# Redesigning a minibinder against a bacterial c-type cytochrome

The target was a bacterial c-type cytochrome, or possibly one domain of it, and the binder was a 64-residue miniprotein. All structures and binding outcomes here were computed, and none has been measured.

Target: MASSGQASPTPASSAALIAEGEKLARSAGCLSCHTTNGRPLTGPTWKGLYGKTVELTNGQKVKADDNYIRQSILEPQSQVVKGYNPIMPSYQGRLSDDQIKAIIAYIKSLK

Starting binder: QVTEDDVAFLTDLIIERAEILFDNDKDERIARNARRTIRILQRMKFAAMEEVAKQNGQPFTPPQ

Computed backbone of the complex, before any changes:
């Protein structure tokens, strides 16, 4: 009887991307304003956010998809959610595209 | 030197105080003290974020 060693692939997994996103959301300060439990704080909760229709201060209603979240991270003053103050800092030049993708994956996981 | 770990630490402190606020929102004294503590910690966290950005040669747009 012979058994051969097979090199296991080490795939990037959605769980690993989500964990990276959570770590970044903490170290970049996001979770100090955005809860994950459904309760609002300084900013709107991230629980159940992805795919939701969000009303902005200018009366527009937009879907919280990948593009919405990316734009909120990079240009937060362009998309201020009704009922919240425009105090989110811009992350332009501070987070890479891959880091933003990880944060989005984390947000998507918060059902 | 202020680091991203310091920002994460302050973020976790704020999360902990927010939980106290949420669990005691009907006790006005506890809720008021929690909100004040959160405001102070938020100022410290934004200052830490600004310092980290400065150390990394990155822009920082402070809240208004």
């Amino acid at each position: 009887m012979a058994s051969s060693g097979q090199a296991s692939p080490t795939p990037a997994s959605s769980a690993a991307l989500i964990a990276e996103g959570e770590k970044l959301a903490r170290s970049a300060g996001c979770l100090s304003c955005h809860t994950t439990n459904g309760r609002p704080l300084t900013g709107p909760t991230w629980k159940g956010l992805y795919g939701k229709t969000v009303e902005l201060t200018n009366g527009q209603k937009v879907k919280a998809d990948d593009n919405y979240i990316r734009q909120s991270i990079l240009e937060p003053q362009s998309q201020v959610v009704k009922g919240y103050n425009p105090i989110m800092p811009s992350y332009q030049g501070r987070l890479s595209d891959d880091q933003i993708k990880a944060i989005i994956a984390y947000i998507k996981s918060l059902k | 030197q202020v680091t991203e770990d310091d920002v994460a630490f302050l973020t976790d402190l704020i999360i902990e105080r927010a939980e106290i606020l949420f669990d005691n929102d009907k006790d006005e004294r506890i809720a008021r003290n929690a909100r004040r503590t959160i405001r102070i910690l938020q100022r410290m966290k934004f200052a830490a974020m600004e310092e980290v950005a400065k150390q990394n040669g990155q822009p920082f747009t402070p809240p208004q």

The target's site combined a helical patch around Arg26 to Cys33, a loop from Thr35 to Thr42, and another from Pro86 to Arg94. The binder covered it with two helices and a C-terminal tail. Each mutant was built on and compared with the incumbent, the best design up to that point.

## Arg17His/Phe22Leu/Asp25Glu/Lys45Leu

Binder Phe22 lay against target Thr35, Arg39 and Leu41, while Asp25 formed a salt bridge with target Arg39. Lys45 hydrogen-bonded to target Ser32, and Arg17 had no steady partner. With these changes installed, the binder was predicted to be far inferior. No reliable pose emerged, so the damage could not be traced to one change.

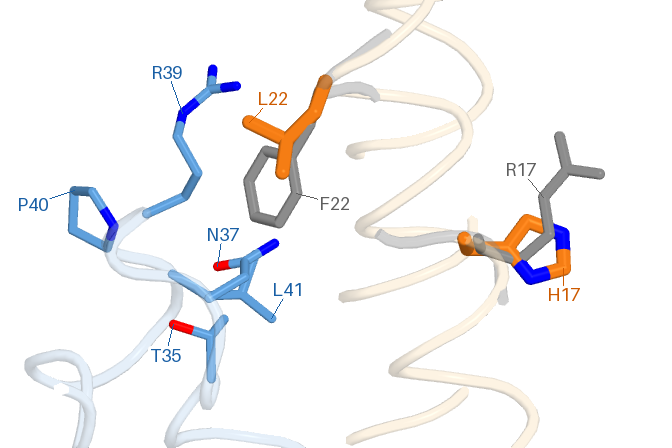
Phe22Leu and Arg17His are overlaid on the earlier pose near target Thr35, Arg39 and Leu41, with old side chains gray, new ones orange and target residues blue. The close-ups each come from a single predicted structure, whose polar contacts are dashed; some don't hold up in repeat predictions, and the text doesn't count them.

## Glu16Arg

Binder Glu16, in the first helix, made no lasting target contact. According to the model, arginine there likely diminished binding greatly. The complex could not be placed confidently, and contacts do not explain why. Reversing the charge may have been unfavorable opposite an arginine-bearing site.

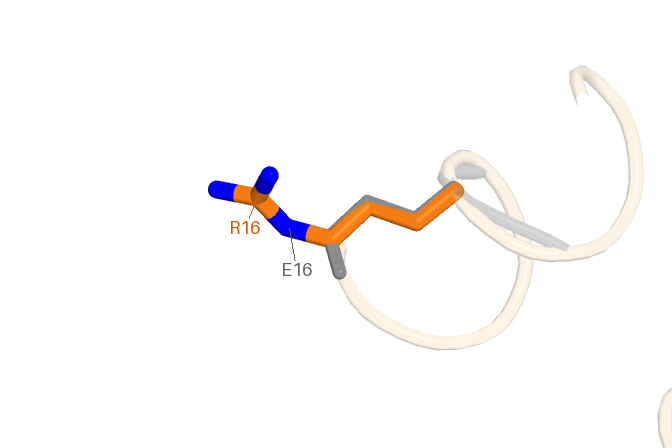
Glu16Arg is overlaid on the earlier pose, with no target residue close enough to draw.

## Lys45Ala

Binder Lys45, in the second helix, rested against target Ser32 and hydrogen-bonded to it. With alanine there, the binder ended up with better predicted binding and became the incumbent. Ala45 only grazed that serine, but binder Phe22 gained contact with target Asn37, and binder Ile38 with target Leu41. Shortening the side chain probably let the helices settle more comfortably, outweighing the lost hydrogen bond.

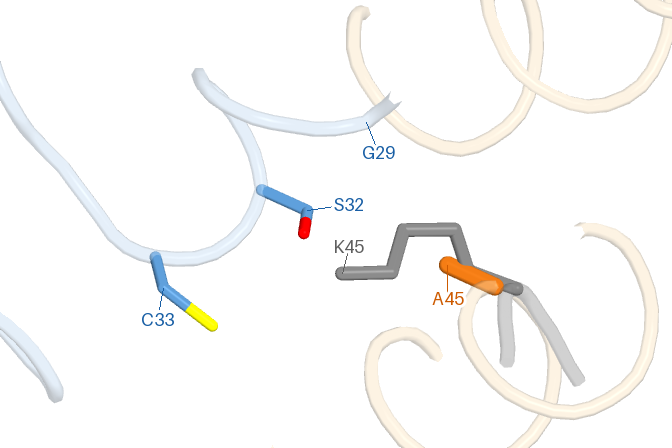
Lys45Ala is shown beside target Gly29, Ser32 and Cys33.

## Ala8Glu/Ala45Met/Glu50Arg/Thr61Pro

Binder Ala8 sat against target Arg26 and Ser27. Ala45 brushed target Ser32, Thr61 brushed target Pro89 and Ser90, and Glu50 had no regular partner. Against the incumbent, this mutant was computed to bind worse. Glu8 kept the same neighbors without forming a salt bridge. Met45 pressed on target Ser32, and binder Ile38 lost target Leu41, so renewed bulk at position 45 may have contributed.

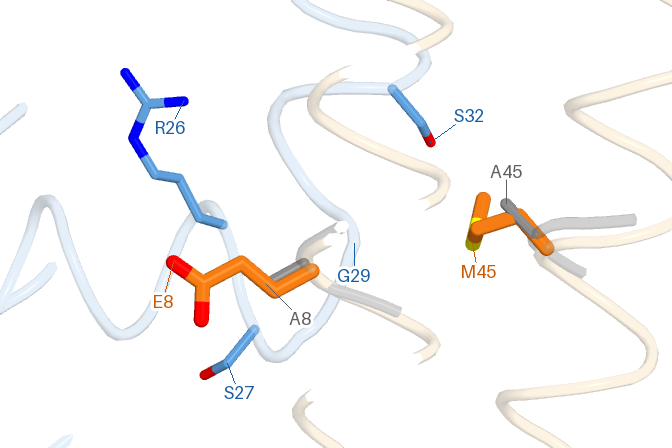
Ala8Glu and Ala45Met are shown with target Arg26, Ser27 and Ser32.

## Glu4Gln/Ala8Ser/Phe22Tyr/Gln58Phe

Binder Glu4 skimmed target Ser27, and Ala8 touched target Arg26 and Ser27. Phe22 met target Thr35, Asn37 and Arg39, while Gln58 leaned on target Arg94. These changes gave a far inferior binder in the prediction. Ser8 and Tyr22 hydrogen-bonded to the backbone of target Ser27 and Pro40, respectively, but both lost packing. Binder Pro59 and Phe60 also lost interactions with target Arg94. The new hydrogen bonds apparently did not repay those losses.

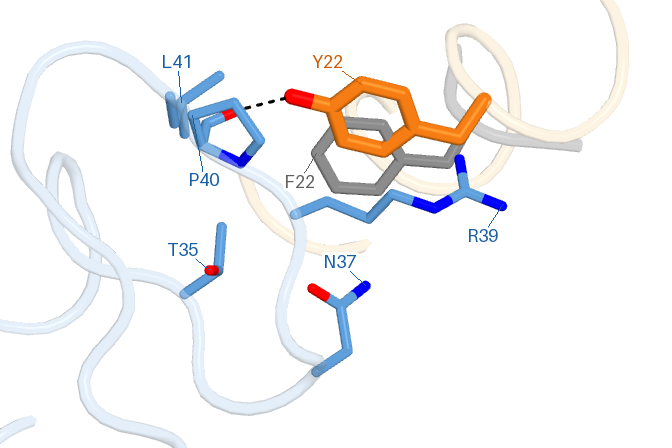
Phe22Tyr is shown among target Thr35, Asn37, Arg39, Pro40 and Leu41.

## Ala8Pro

Binder Ala8 faced target Arg26 and Ser27 from within the first helix. The model suggested that proline weakened binding. Pro8 retained both neighbors, but binder Thr11 lost its hydrogen bond to the backbone of target Arg26, and binder Ile15 left target Leu31. Proline lacks a backbone NH and probably distorted the helix.

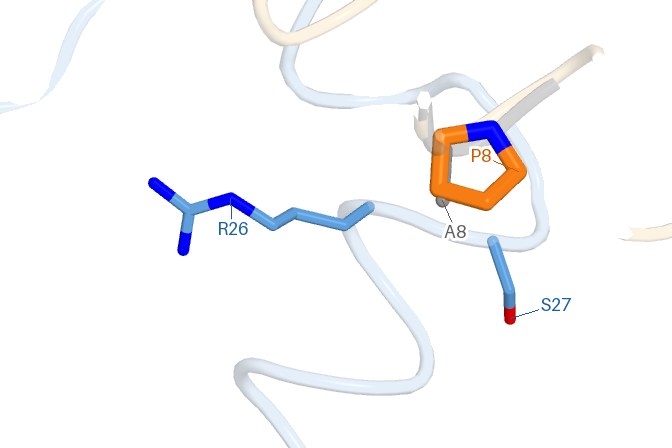
Ala8Pro is shown against target Arg26 and Ser27.

## Ala53Arg

Binder Ala53, in the second helix, lay just within reach of target Arg94. Arginine there left the binder with much worse predicted binding. It brought a positive charge close to Arg94, and repulsion plausibly shifted the whole binder. Although binder Met49 gained target Ala28, packing on target Ser27, Leu31 and Arg94 was lost elsewhere.

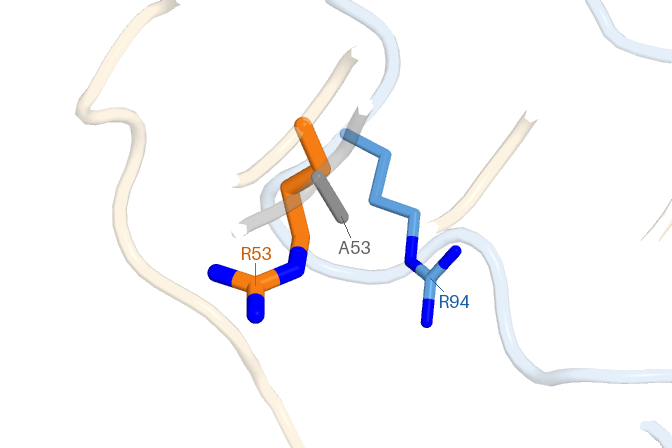
Ala53Arg is shown next to target Arg94.

## Val7Ile/Ile14Thr/Asp25Glu/Ala45Ser

Binder Val7 touched target Ser27, Ile14 touched target Ser32, and Ala45 just reached that same serine. Asp25 had no steady partner in this incumbent. The comparison predicted better binding, and all four changes were carried forward. Ile7 and Thr14 kept their partners, Ser45 stayed small, and Glu25 formed a salt bridge with target Arg39, perhaps through its longer reach. Binder Thr11 gained a hydrogen bond to target Ser32, and Gln42 met target Cys33. No single change could be credited.

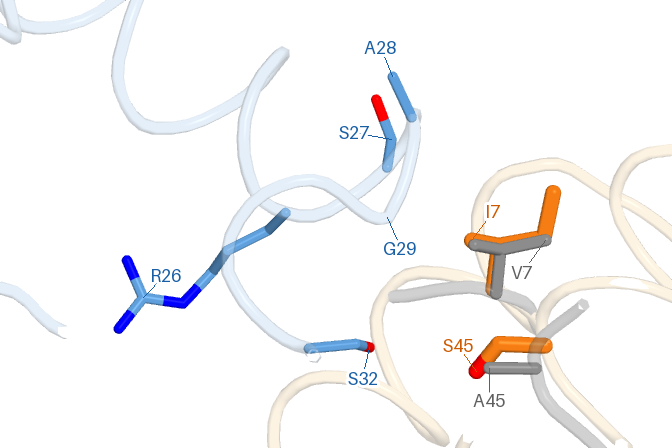
Val7Ile and Ala45Ser are shown near target Ser27, Gly29 and Ser32.

## Ile7Gly/Arg39Ile/Gln42Glu/Gln58Leu

Binder Ile7 rested on target Ser27, Gln58 rested on target Arg94, and the binder's own Arg39 had no stable contact. Gln42 hydrogen-bonded to target Thr42 and the Ser32 backbone. With these changes, the binder was expected to prove far inferior. No trustworthy pose was found. Glycine can destabilize a helix, and glutamate cannot donate hydrogen bonds as glutamine does, so either may have mattered.

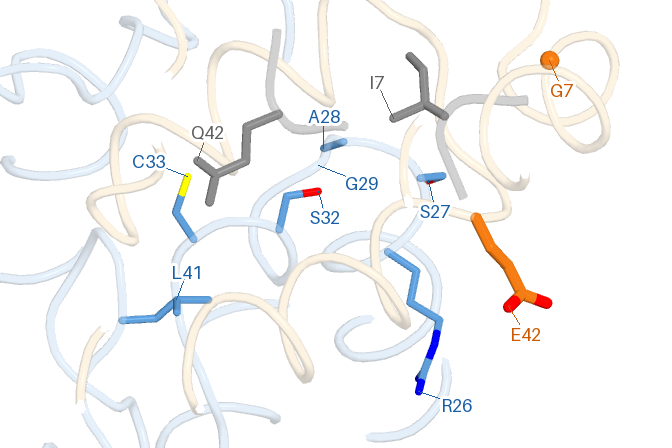
Gln42Glu and Ile7Gly are overlaid on the earlier pose near target Ser27, Ser32 and Cys33.

## Phe22Met

Binder Phe22 nestled against target Thr35, Arg39 and Leu41. By the model's account, methionine likely reduced binding sharply. The mutant had no dependable pose. Because this change came alone, it suggested that the loop needed more than hydrophobicity, probably a rigid, flat ring without tyrosine's added hydroxyl.

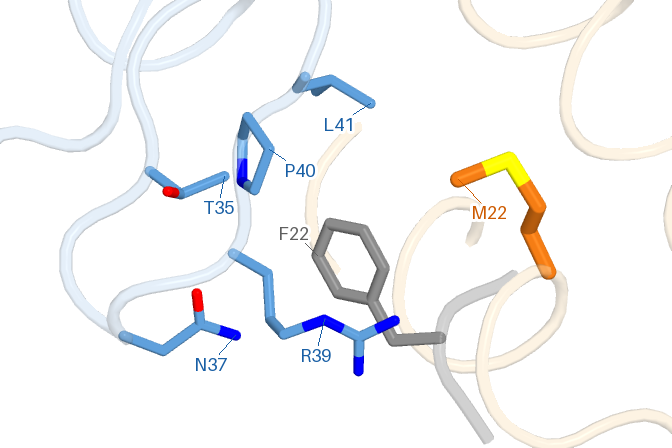
Phe22Met is overlaid on the earlier pose beside target Thr35, Arg39 and Leu41.

## Gln1Pro/Ile7Val/Glu28Arg/Ser45Lys

Binder Ile7 contacted target Ser27, and Ser45 lightly touched target Ser32. Gln1 and Glu28 had no consistent partners. This binder ended up far worse in predicted binding, and its position on the target was uncertain. Restoring lysine at position 45 presumably undid the benefit of a small residue, though the added positive charge at position 28 could also have hurt.

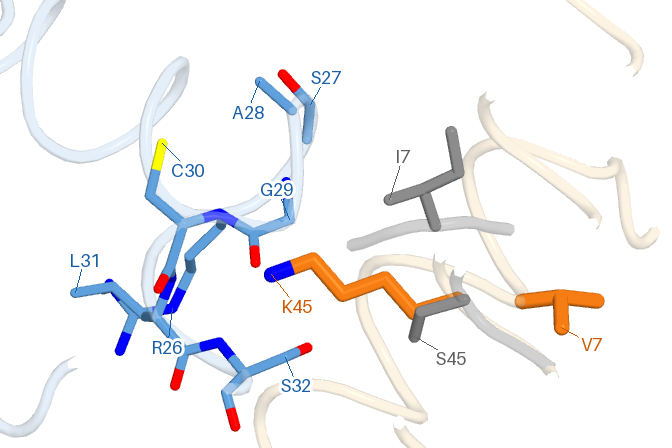
Ile7Val and Ser45Lys are overlaid on the earlier pose near target Ser27, Gly29 and Ser32.

## Phe60Leu

Binder Phe60, in the tail, lay across target Pro89 and Arg94. Relative to the incumbent, the leucine mutant was modelled as binding worse. Leu60 lost Pro89 and scarcely reached Arg94, while neighboring binder Gln58 and Pro59 lost contacts with target Gly93 and Arg94. Aromatic rings pack well against proline and arginine, and this one probably anchored the tail.

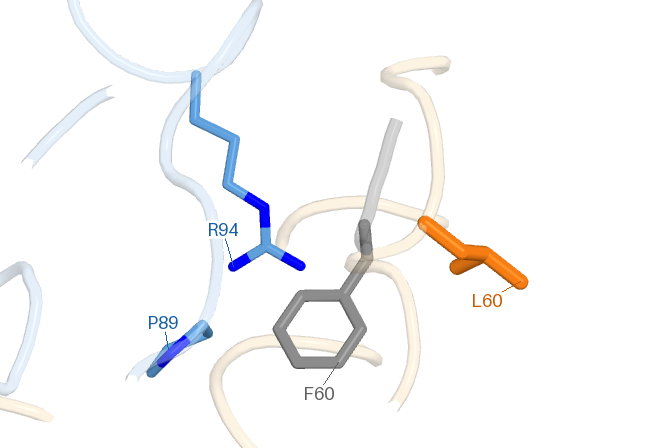
Phe60Leu is shown with target Pro89 and Arg94.

## Ala18Asp/Phe22Leu/Gln42Arg/Gln58Arg

Binder Ala18 and Phe22 shared target Leu41, and Gln58 touched target Arg94. Gln42 linked target Ser32, Cys33 and Thr42. These changes were predicted to yield a much poorer binder. Asp18 hydrogen-bonded to target Asn37, but neither it nor Leu22 held Leu41. Arg42 lost the hydrogen bond to the target's Ser32 backbone, and Arg58 lay against target Arg94. Weaker hydrophobic packing and charge repulsion may both have contributed.

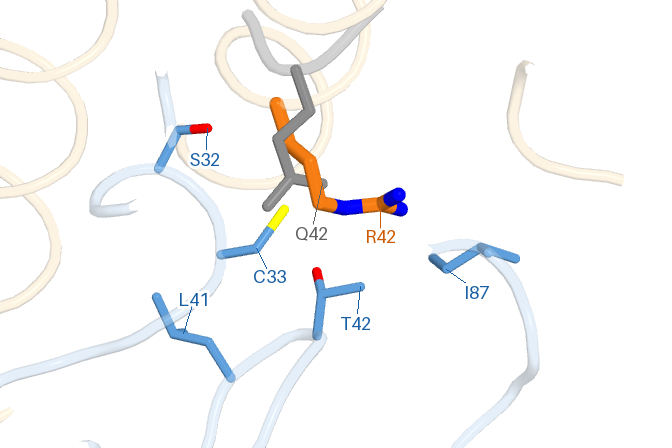
Gln42Arg is shown among target Ser32, Cys33 and Thr42.

## Gln64Thr

Gln64, the binder's last residue, made only glancing contact with target Gln77 and Pro86. The model indicated that threonine likely had little effect on binding, so the incumbent stayed. Thr64 touched the same residues just as lightly, consistent with a tolerant position at the interface's edge.

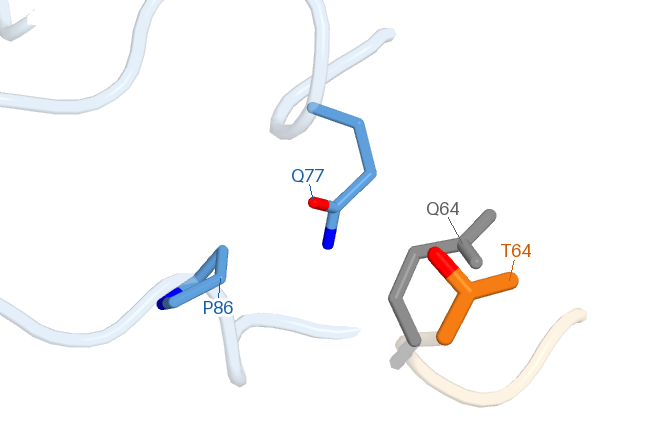
Gln64Thr is shown near target Gln77 and Pro86.

## Thr11Ser/Asp12Asn/Phe22Met/Phe46Tyr

Binder Thr11 hydrogen-bonded to target Ser32 and the Arg26 backbone, and Asp12 formed a salt bridge with Arg26. Phe22 covered target Thr35, Arg39 and Leu41, while Phe46 met target Pro89. Predicted binding came out far worse, and no convincing pose remained. Asparagine could not keep the salt bridge, but Phe22Met alone had already produced this outcome, so little could be learned about the other changes.

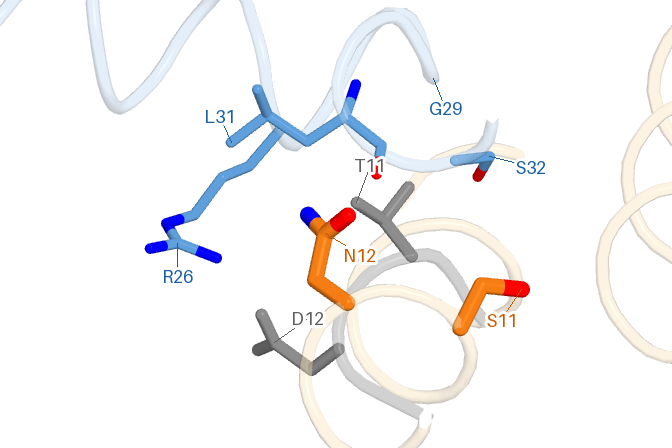
Thr11Ser and Asp12Asn are overlaid on the earlier pose near target Arg26, Leu31 and Ser32.

## Ile20Leu/Met49Gln/Val52Leu/Thr61Tyr

Binder Met49 only brushed target Ala28, Tyr91 and Arg94. Thr61 made a backbone-to-backbone hydrogen bond with target Ser90, while Ile20 and Val52 had no steady contacts. This mutant was computed to bind better than the incumbent and replaced it. Gln49 hydrogen-bonded to target Arg94 and the Ala28 backbone. Tyr61 kept the Ser90 bond and reached target Gln92, while both leucines remained without partners. The new links plausibly outweighed the loss of binder Pro59's hydrogen bond to target Arg94, though no change was tested alone.

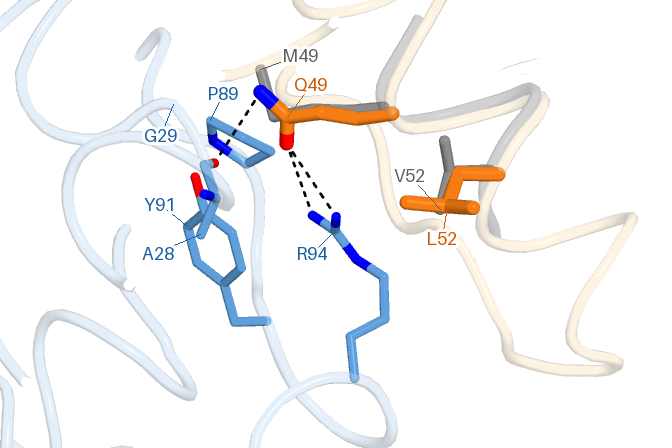
Met49Gln and Val52Leu are shown near target Ala28, Tyr91 and Arg94.

## The final design

That mutant was the best overall, with a confidently modelled interface and far better predicted binding than the start. It carried Val7Ile/Ile14Thr/Ile20Leu/Asp25Glu/Lys45Ser/Met49Gln/Val52Leu/Thr61Tyr.

Final binder: QVTEDDIAFLTDLTIERAELLFDNEKDERIARNARRTIRILQRMSFAAQEELAKQNGQPFYPPQ

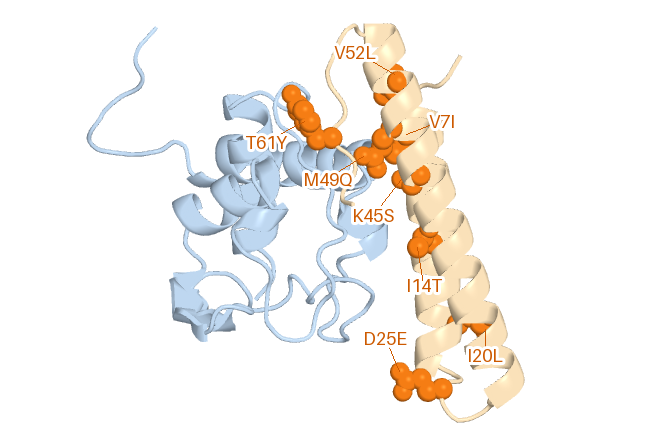
The final complex shows the target in pale blue, the binder in pale orange and side chains that differ from the start as orange spheres.

## What this target wants

The predictions favored phenylalanine at binder position 22, against target Thr35, Arg39 and Leu41, and at position 60, across target Pro89 and Arg94. They also favored a small residue at position 45, beside target Ser32. Each of these lessons had support from a single change.

Less directly, they favored acidic binder residues at positions 12 and 25, facing target Arg26 and Arg39. Binder Thr11, Gln42 and Gln49 supplied neutral hydrogen-bonding groups that reached the target's backbone. Binder Ile7, Ala8, Ala18, Phe46 and Tyr61 provided further packing.

The predictions disfavored proline at binder position 8, long side chains at 45, and replacement of Phe22 or Phe60. They also argued against arginine at 53, near target Arg94, and at 16, even though the original glutamate had no steady contact with the target.